Designing a minibinder against a Clostridium UspA domain-containing protein

Our target is a UspA domain-containing protein from Clostridium: MFYMTKKKILVPLDGTDRSMHSLDWLKKLFKEDKVTITLMTIREIVMANDMTITNSTIEQAQKDTDEILDKAEKKLEGYEVEKYSDFGSAPDKILLKSKLDNYDVIIMTKSNKKGLARIIGSVTNKVLKNADTLVIVVPE

We start from this 63-residue minibinder: MDADEALEFIDEHFEKGDDDVIVVFRKLKDGEYRPFVLNASDETERLVDFLDDIFEEHKEERQ

Modelled complex:
Amino acid sequence: MFYMTKKKILVPLDGTDRSMHSLDWLKKLFKEDKVTITLMTIREIVMANDMTITNSTIEQAQKDTDEILDKAEKKLEGYEVEKYSDFGSAPDKILLKSKLDNYDVIIMTKSNKKGLARIIGSVTNKVLKNADTLVIVVPE
Amino acid sequence: MDADEALEFIDEHFEKGDDDVIVVFRKLKDGEYRPFVLNASDETERLVDFLDDIFEEHKEERQ
């Protein structure tokens, strides 16, 4: 009775090509039968109050997240994949999801821009500072 | 290293313009981070072996 517990991997995606390239690295580093993958996207809507958010804004955000997650899922054919979306602060939601569902590793890319004041983006920065999981930062 | 040092470490590697490293961060009990730098051009089998070792160290400490 030997259990090979699959590693639970959380992959935050923002819809950029940069974040999608992390899936190529994931496939290189982890075999299909060794992992379960949660693809996660968060829409950061500025929350002023309920009067500034409309149903059409929410519906568009949901369509955008569905498109991101569907594209990413297609890249991971053969893997056990869960799609997850939420609204709010991306780093806070990533950290909360990571703790609640007990992930083993978070895979993130480096910053959105190169050669400016900070290469690491604010989301990756906050996740690195606060996560208790392994955090893998992959190149573009 | 601490979290600020880890961020500077990443910034230095990525400022070279040739991003062929993978950085794995493991958070230690005292709140410091232990980085592992892997050459992204290494053979996949070697990268996987390193990750397995890092992963086992992390699981052992979490218990």
């Amino acid at each position: 009775m030997f259990y090979m517990t699959k590693k639970k991997i959380l992959v935050p995606l923002d819809g950029t090509d940069r974040s999608m390239h992390s899936l190529d690295w994931l496939k290189k580093l982890f075999k299909e039968d060794k992992v379960t993958i949660t693809l996660m996207t968060i829409r950061e809507i500025v929350m002023a109050n309920d009067m500034t958010i409309t149903n059409s804004t929410i519906e568009q955000a949901q369509k955008d997240t569905d498109e991101i997650l569907d594209k990413a899922e297609k890249k991971l054919e053969g893997y056990e994949v869960e799609k997850y979306s939420d609204f709010g602060s991306a780093p806070d939601k990533i950290l909360l999801k990571s703790k609640l569902d007990n992930y083993d590793v978070i895979i993130m890319t480096k910053s959105n821009k190169k050669g400016l004041a900070r290469i690491i983006g604010s989301v990756t920065n906050k996740v690195l500072k606060n996560a208790d999981t392994l955090v893998i930062v992959v190149p573009e | 290293m601490d979290a600020d040092e880890a961020l500077e470490f990443i910034d230095e590697h990525f400022e070279k313009g040739d991003d062929d490293v993978i950085v794995v961060f493991r958070k230690l009990k005292d709140g410091e981070y232990r980085p592992f730098v892997l050459n992204a051009s290494d053979e996949t089998e070697r990268l996987v072996d390193f990750l397995d070792d890092i992963f086992e160290e992390h699981k052992e400490e979490r218990q």

All structures and effects on binding here are computed predictions, and none has been tested by experiment.

1. We begin in the binder's first helix with F14→Y, which is predicted to weaken binding sharply. F14 rests against target K110 and V137, whereas the mutant cannot be placed on the target with confidence. The added hydroxyl may suit this partly nonpolar site poorly, but we have no reliable structure to check. We keep the starting design as the parent sequence.

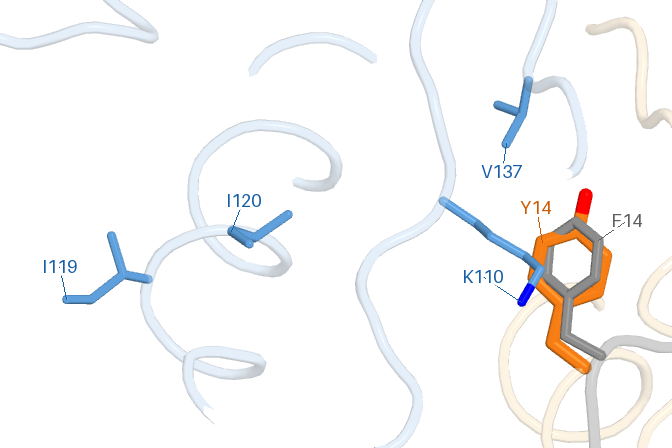
F14→Y near target K110, I119, I120 and V137, with the old side chain in gray, the new one in orange and target residues in blue. The close-ups each come from a single predicted structure, whose polar contacts are dashed; the text follows the consensus of the predictions, so the two can differ.

2. The loop replacement A40→T ranks higher. Alanine touches target W25 and makes a backbone hydrogen bond to target K28. Threonine gives up that bond but reaches both W25 and P139, so its branched side chain probably fills the space by these rings better. This mutant becomes the parent sequence.

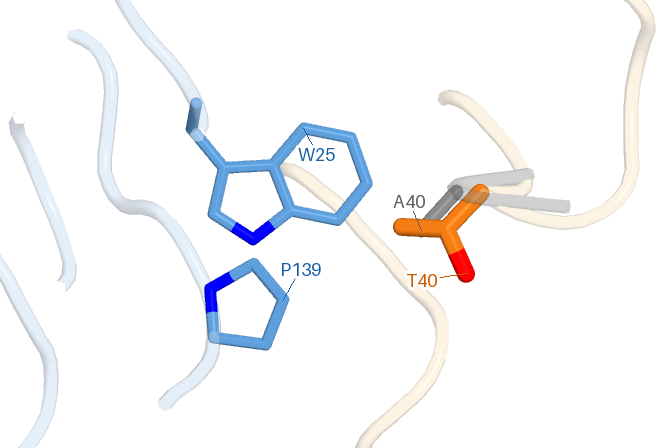
A40→T beside target W25 and P139.

3. Together, A3→D in the first helix and D52→Q in the second are predicted to weaken binding. Position 3 still meets target K129, with no salt bridge despite its new charge, and position 52 still only grazes target K7. Binder K27 trades its salt bridge with target D132 for a hydrogen bond to the K129 backbone. We cannot separate the two replacements, and we keep neither.

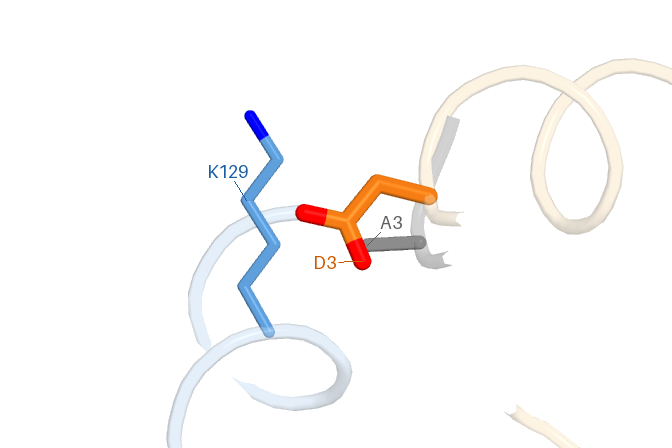
A3→D next to target K129.

4. Next come D11→E in the first helix and K27→P in the first strand, and the mutant ranks higher. Position 11 loses its hydrogen bond to the target I119 backbone and only brushes A117. Proline sacrifices the salt bridge to target D132 but nestles against L128, D132, T133 and L134. That broader fit may outweigh the lost polar contacts, though neither replacement is tested alone. Both carry forward.

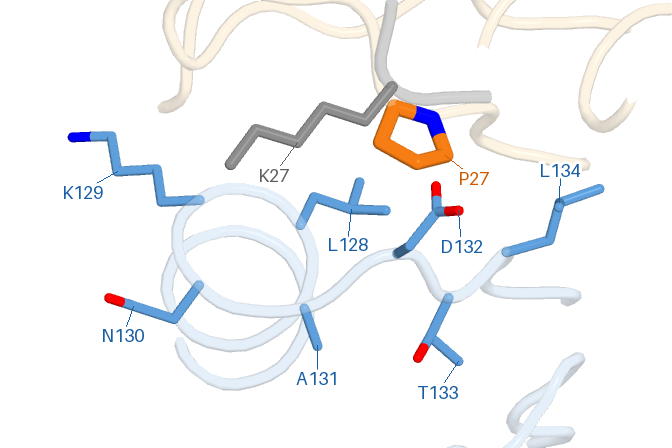
K27→P along target residues L128 through L134.

5. Combining A3→Q and L7→R in the first helix with H58→F and K59→V in the second leaves predicted binding about the same. Q3 adds target K129 to its N125 contact, while R7 leaves target G121 and skims A117 and N125. F58 exchanges a hydrogen bond to target D132 for contact with T133, retaining L134. Position 59 stays off the target. Gains and losses may cancel, and the parent sequence stands.

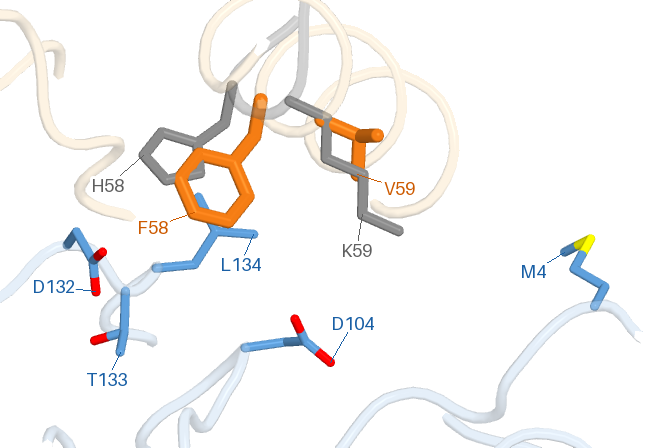
H58→F and K59→V, shown with target D104, D132, T133 and L134.

6. In the first strand, F25→M is predicted to strengthen binding. Methionine loses target T124 but preserves the L128 contact and the backbone hydrogen bonding to V135. Elsewhere, binder D4 regains a salt bridge with target K129, and binder F14 picks up target I120. A flexible hydrophobic chain may let the neighboring helix settle better than a rigid ring does. We keep M25.

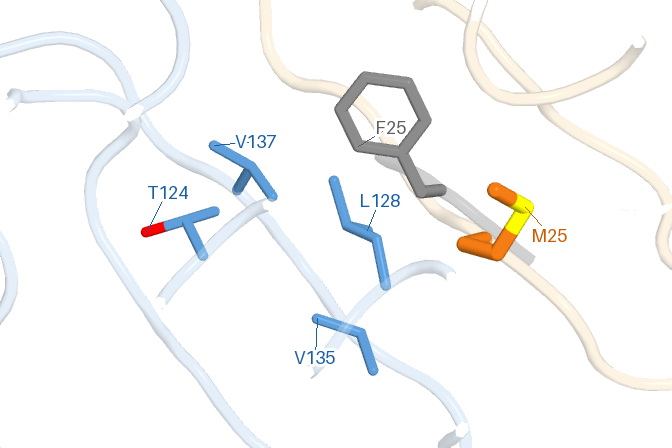
F25→M among target T124, L128, V135 and V137.

7. With D19→N, in the loop after the first helix, the ranking hardly moves. Aspartate has only glancing contact with target P139 and E140, and asparagine is just as loosely placed by K110 and P139. Removing the charge seems to matter little here, so we stay with the parent sequence.

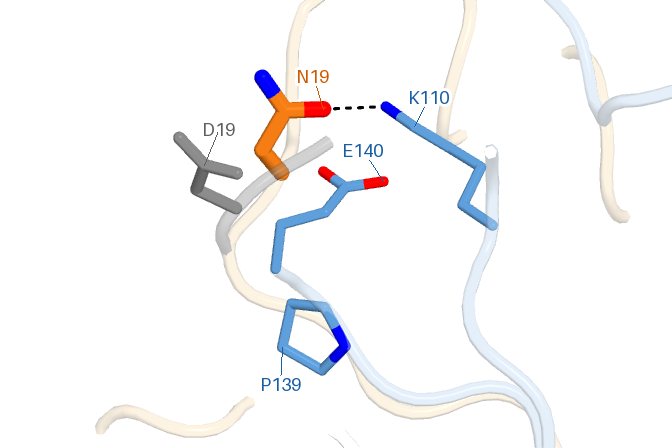
D19→N near target K110, P139 and E140.

8. The mutant carrying E11→K, F14→Y, M25→I and L51→I ranks lower. K11 loses hold of target I120. Y14 leaves target I120 and V137 and hydrogen bonds to the backbone of S111, N112 and K113. I25 keeps methionine's contacts, and I51, in the second helix, adds target F30 to L29. Trading hydrophobic contact for polar bonds at position 14 may be costly, as the first mutant also suggests, but the replacements are confounded. All are dropped.

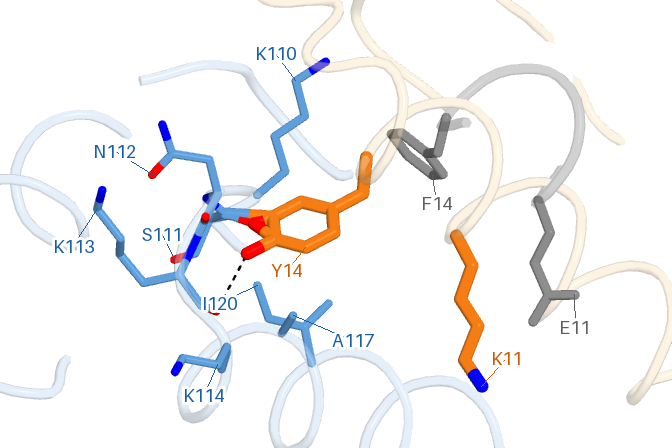
F14→Y and E11→K, with target K110 through K114, A117 and I120.

9. Shortening a first-helix side chain with L7→V has little predicted effect on binding. Valine lies against target K129 just as leucine does, so the smaller hydrophobic group appears sufficient. The parent sequence is unchanged.

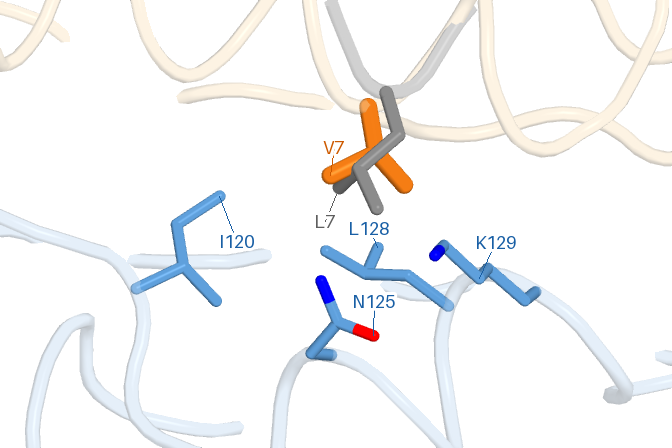
L7→V near target I120, N125, L128 and K129.

10. V48→I, in the second helix, ranks about level with the parent sequence. Both side chains touch target L29, and the extra carbon finds no new partner. We retain valine.

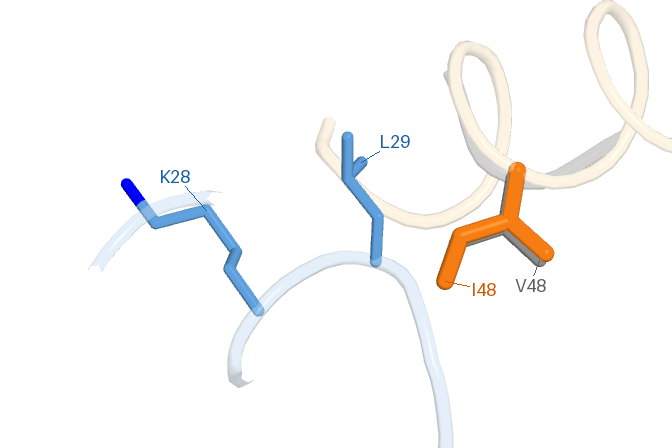
V48→I beside target K28 and L29.

11. One position earlier, L47→V is predicted to weaken binding. Leucine sits against target L29, which valine scarcely reaches. Binder I22 gains contact with target L29 and V138, but apparently not enough to compensate. Leucine's reach seems useful, and it stays.

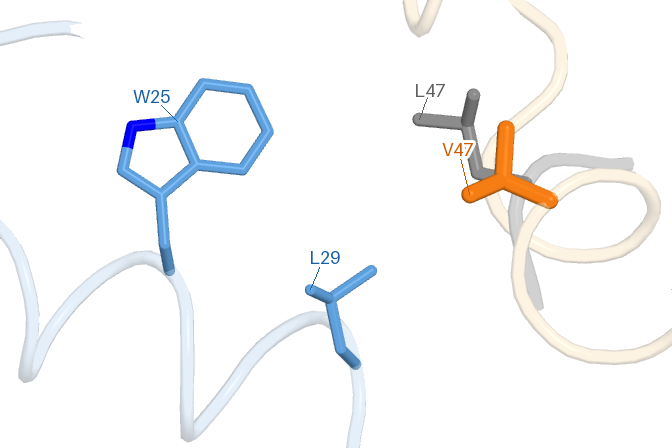
L47→V with target W25 and L29.

12. Now we introduce F14→W, V21→F, L47→Y and H58→Y, and the design ranks lower. W14 keeps target K110, I120 and V137, while F21 remains marginal near V137 and P139. Y47 adds target W25 to L29, and Y58 adds T133 and a hydrogen bond to the D132 backbone. Binder T44 loses target K28. These contacts do not explain the decline, though crowding by the larger rings is possible. We discard the set.

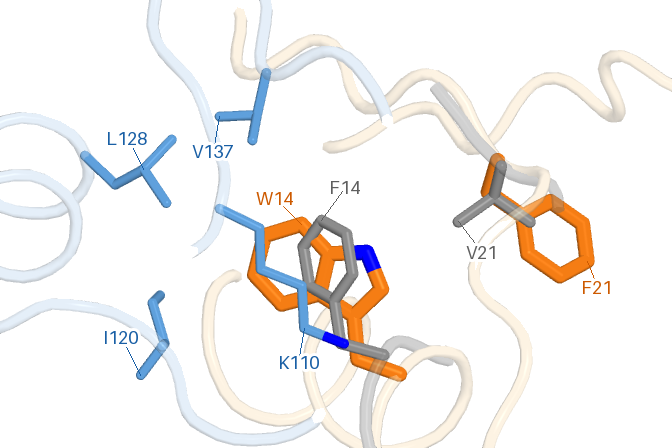
F14→W and V21→F, with target K110, I120, L128 and V137.

13. Pairing E12→R with D19→N makes no clear difference to predicted binding. Position 12, in the first helix, has no lasting target contact with either charge, and N19 again only brushes target K110 and P139. Neither replacement is adopted here.

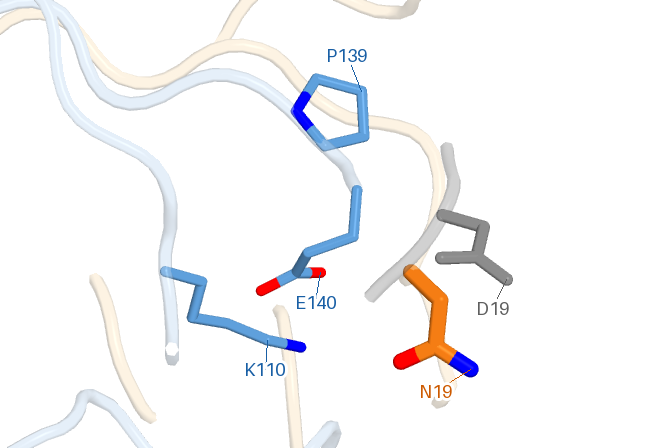
D19→N alongside target K110, P139 and E140.

14. The first-helix replacement D4→S also ranks about the same. Serine loses the salt bridge to target K129, while binder L7 gains target L128. Either the bridge contributes little or the new contact offsets its loss. The parent sequence keeps D4.

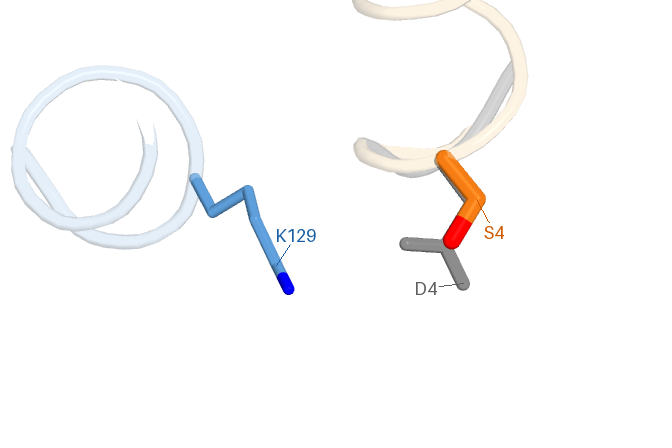
D4→S near target K129.

15. For L51→A, the prediction is much weaker binding. Alanine still touches target L29 and even gains F30, but binder F55, a turn along the second helix, loses target F30 and V105. Removing most of the leucine side chain probably leaves a hydrophobic cluster underfilled and lets the helix shift. We keep L51.

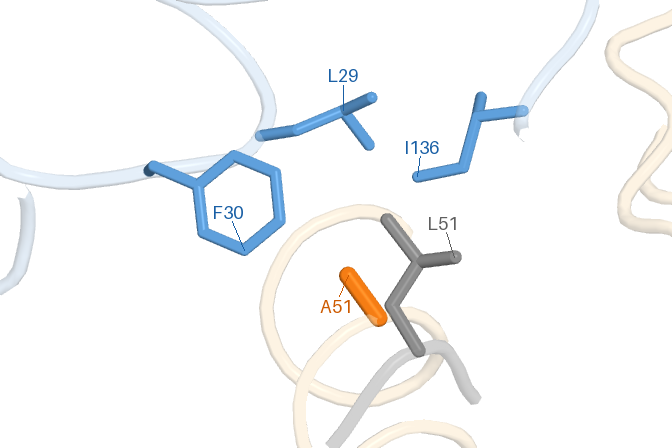
L51→A among target L29, F30 and I136.

16. Taken together, L7→V, D19→N, R26→M and H58→F are predicted to strengthen binding. V7 touches target L128 as well as K129. N19 now hydrogen bonds to target K110 and the E140 backbone, and lies against P139. M26, in the first strand, keeps arginine's contact with target L134, while F58 spans T133 and L134 and binder I54 joins them at L134. A more hydrophobic cover for that leucine is a plausible reason. However, R26→M and H58→F are never isolated, and the other two change little alone, so credit goes to the combination. It becomes the parent sequence.

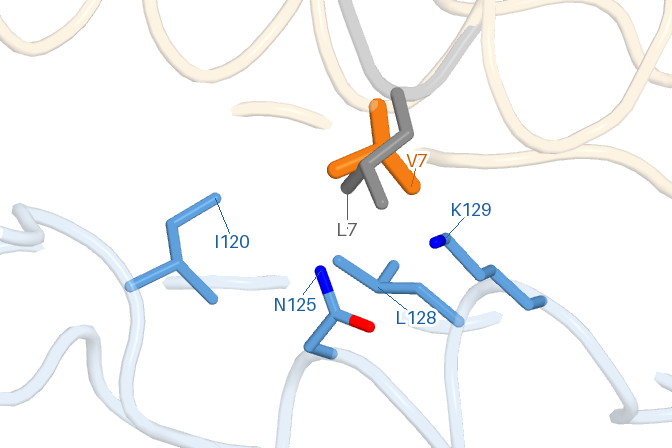
L7→V with target I120, N125, L128 and K129.

17. K59→R, late in the second helix, leaves the ranking essentially unchanged. Both side chains are positive and neither holds a contact with the target, so we retain lysine.

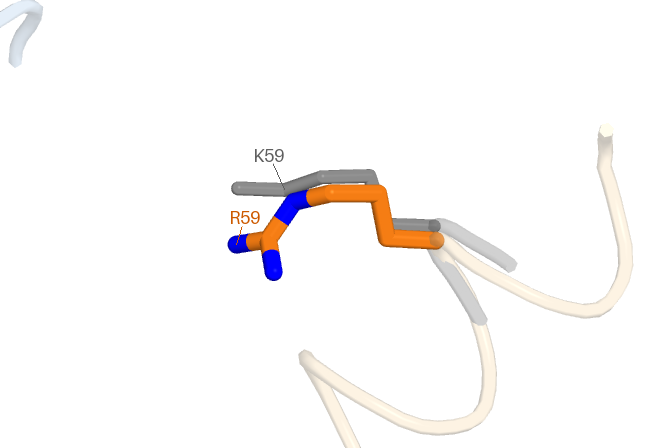
K59→R, with no target residue close enough to be drawn.

The best design overall is mutant 16, which has a confidently modeled interface and ranks far above the start. It carries L7→V, D11→E, D19→N, F25→M, R26→M, K27→P, A40→T and H58→F.

Its sequence is: MDADEAVEFIEEHFEKGDNDVIVVMMPLKDGEYRPFVLNTSDETERLVDFLDDIFEEFKEERQ

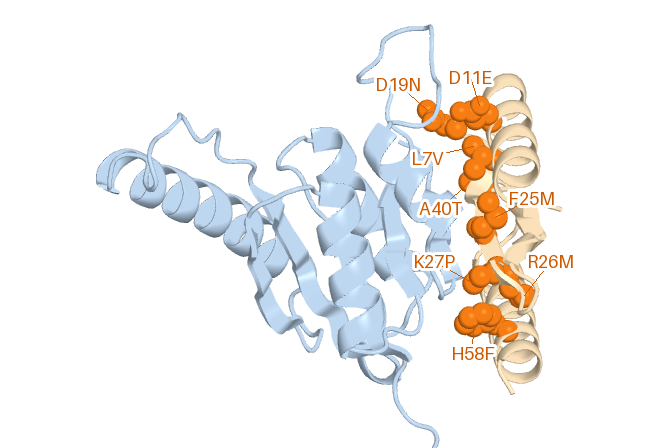
The final complex, with the target in pale blue, the binder in pale orange and side chains that differ from the start as orange spheres.

So what does this target want? The predictions favor a binder strand that pairs through positions 23 and 25 with the backbone of target V137 and V135, flanked by well-fitted hydrophobic side chains. On one side, they favor phenylalanine at binder position 14 against target K110, I120 and V137, and methionine at 25 against L128. On the other, they favor leucines at 47 and 51 against target L29, and threonine at 40 by W25 and P139. Binder F55 covers target F30 and V105 in the final model.

Around target D132 to L134, the favored design has nonpolar M26, P27 and F58, while N19 supplies hydrogen bonds near target K110. These choices are supported only in combination. Binder positions 4, 7 and 48 tolerate modest changes, and 12 and 59 offer little to gain. The predictions argue against tyrosine at 14, shrinking 47 or 51, and adding several larger aromatic rings at once.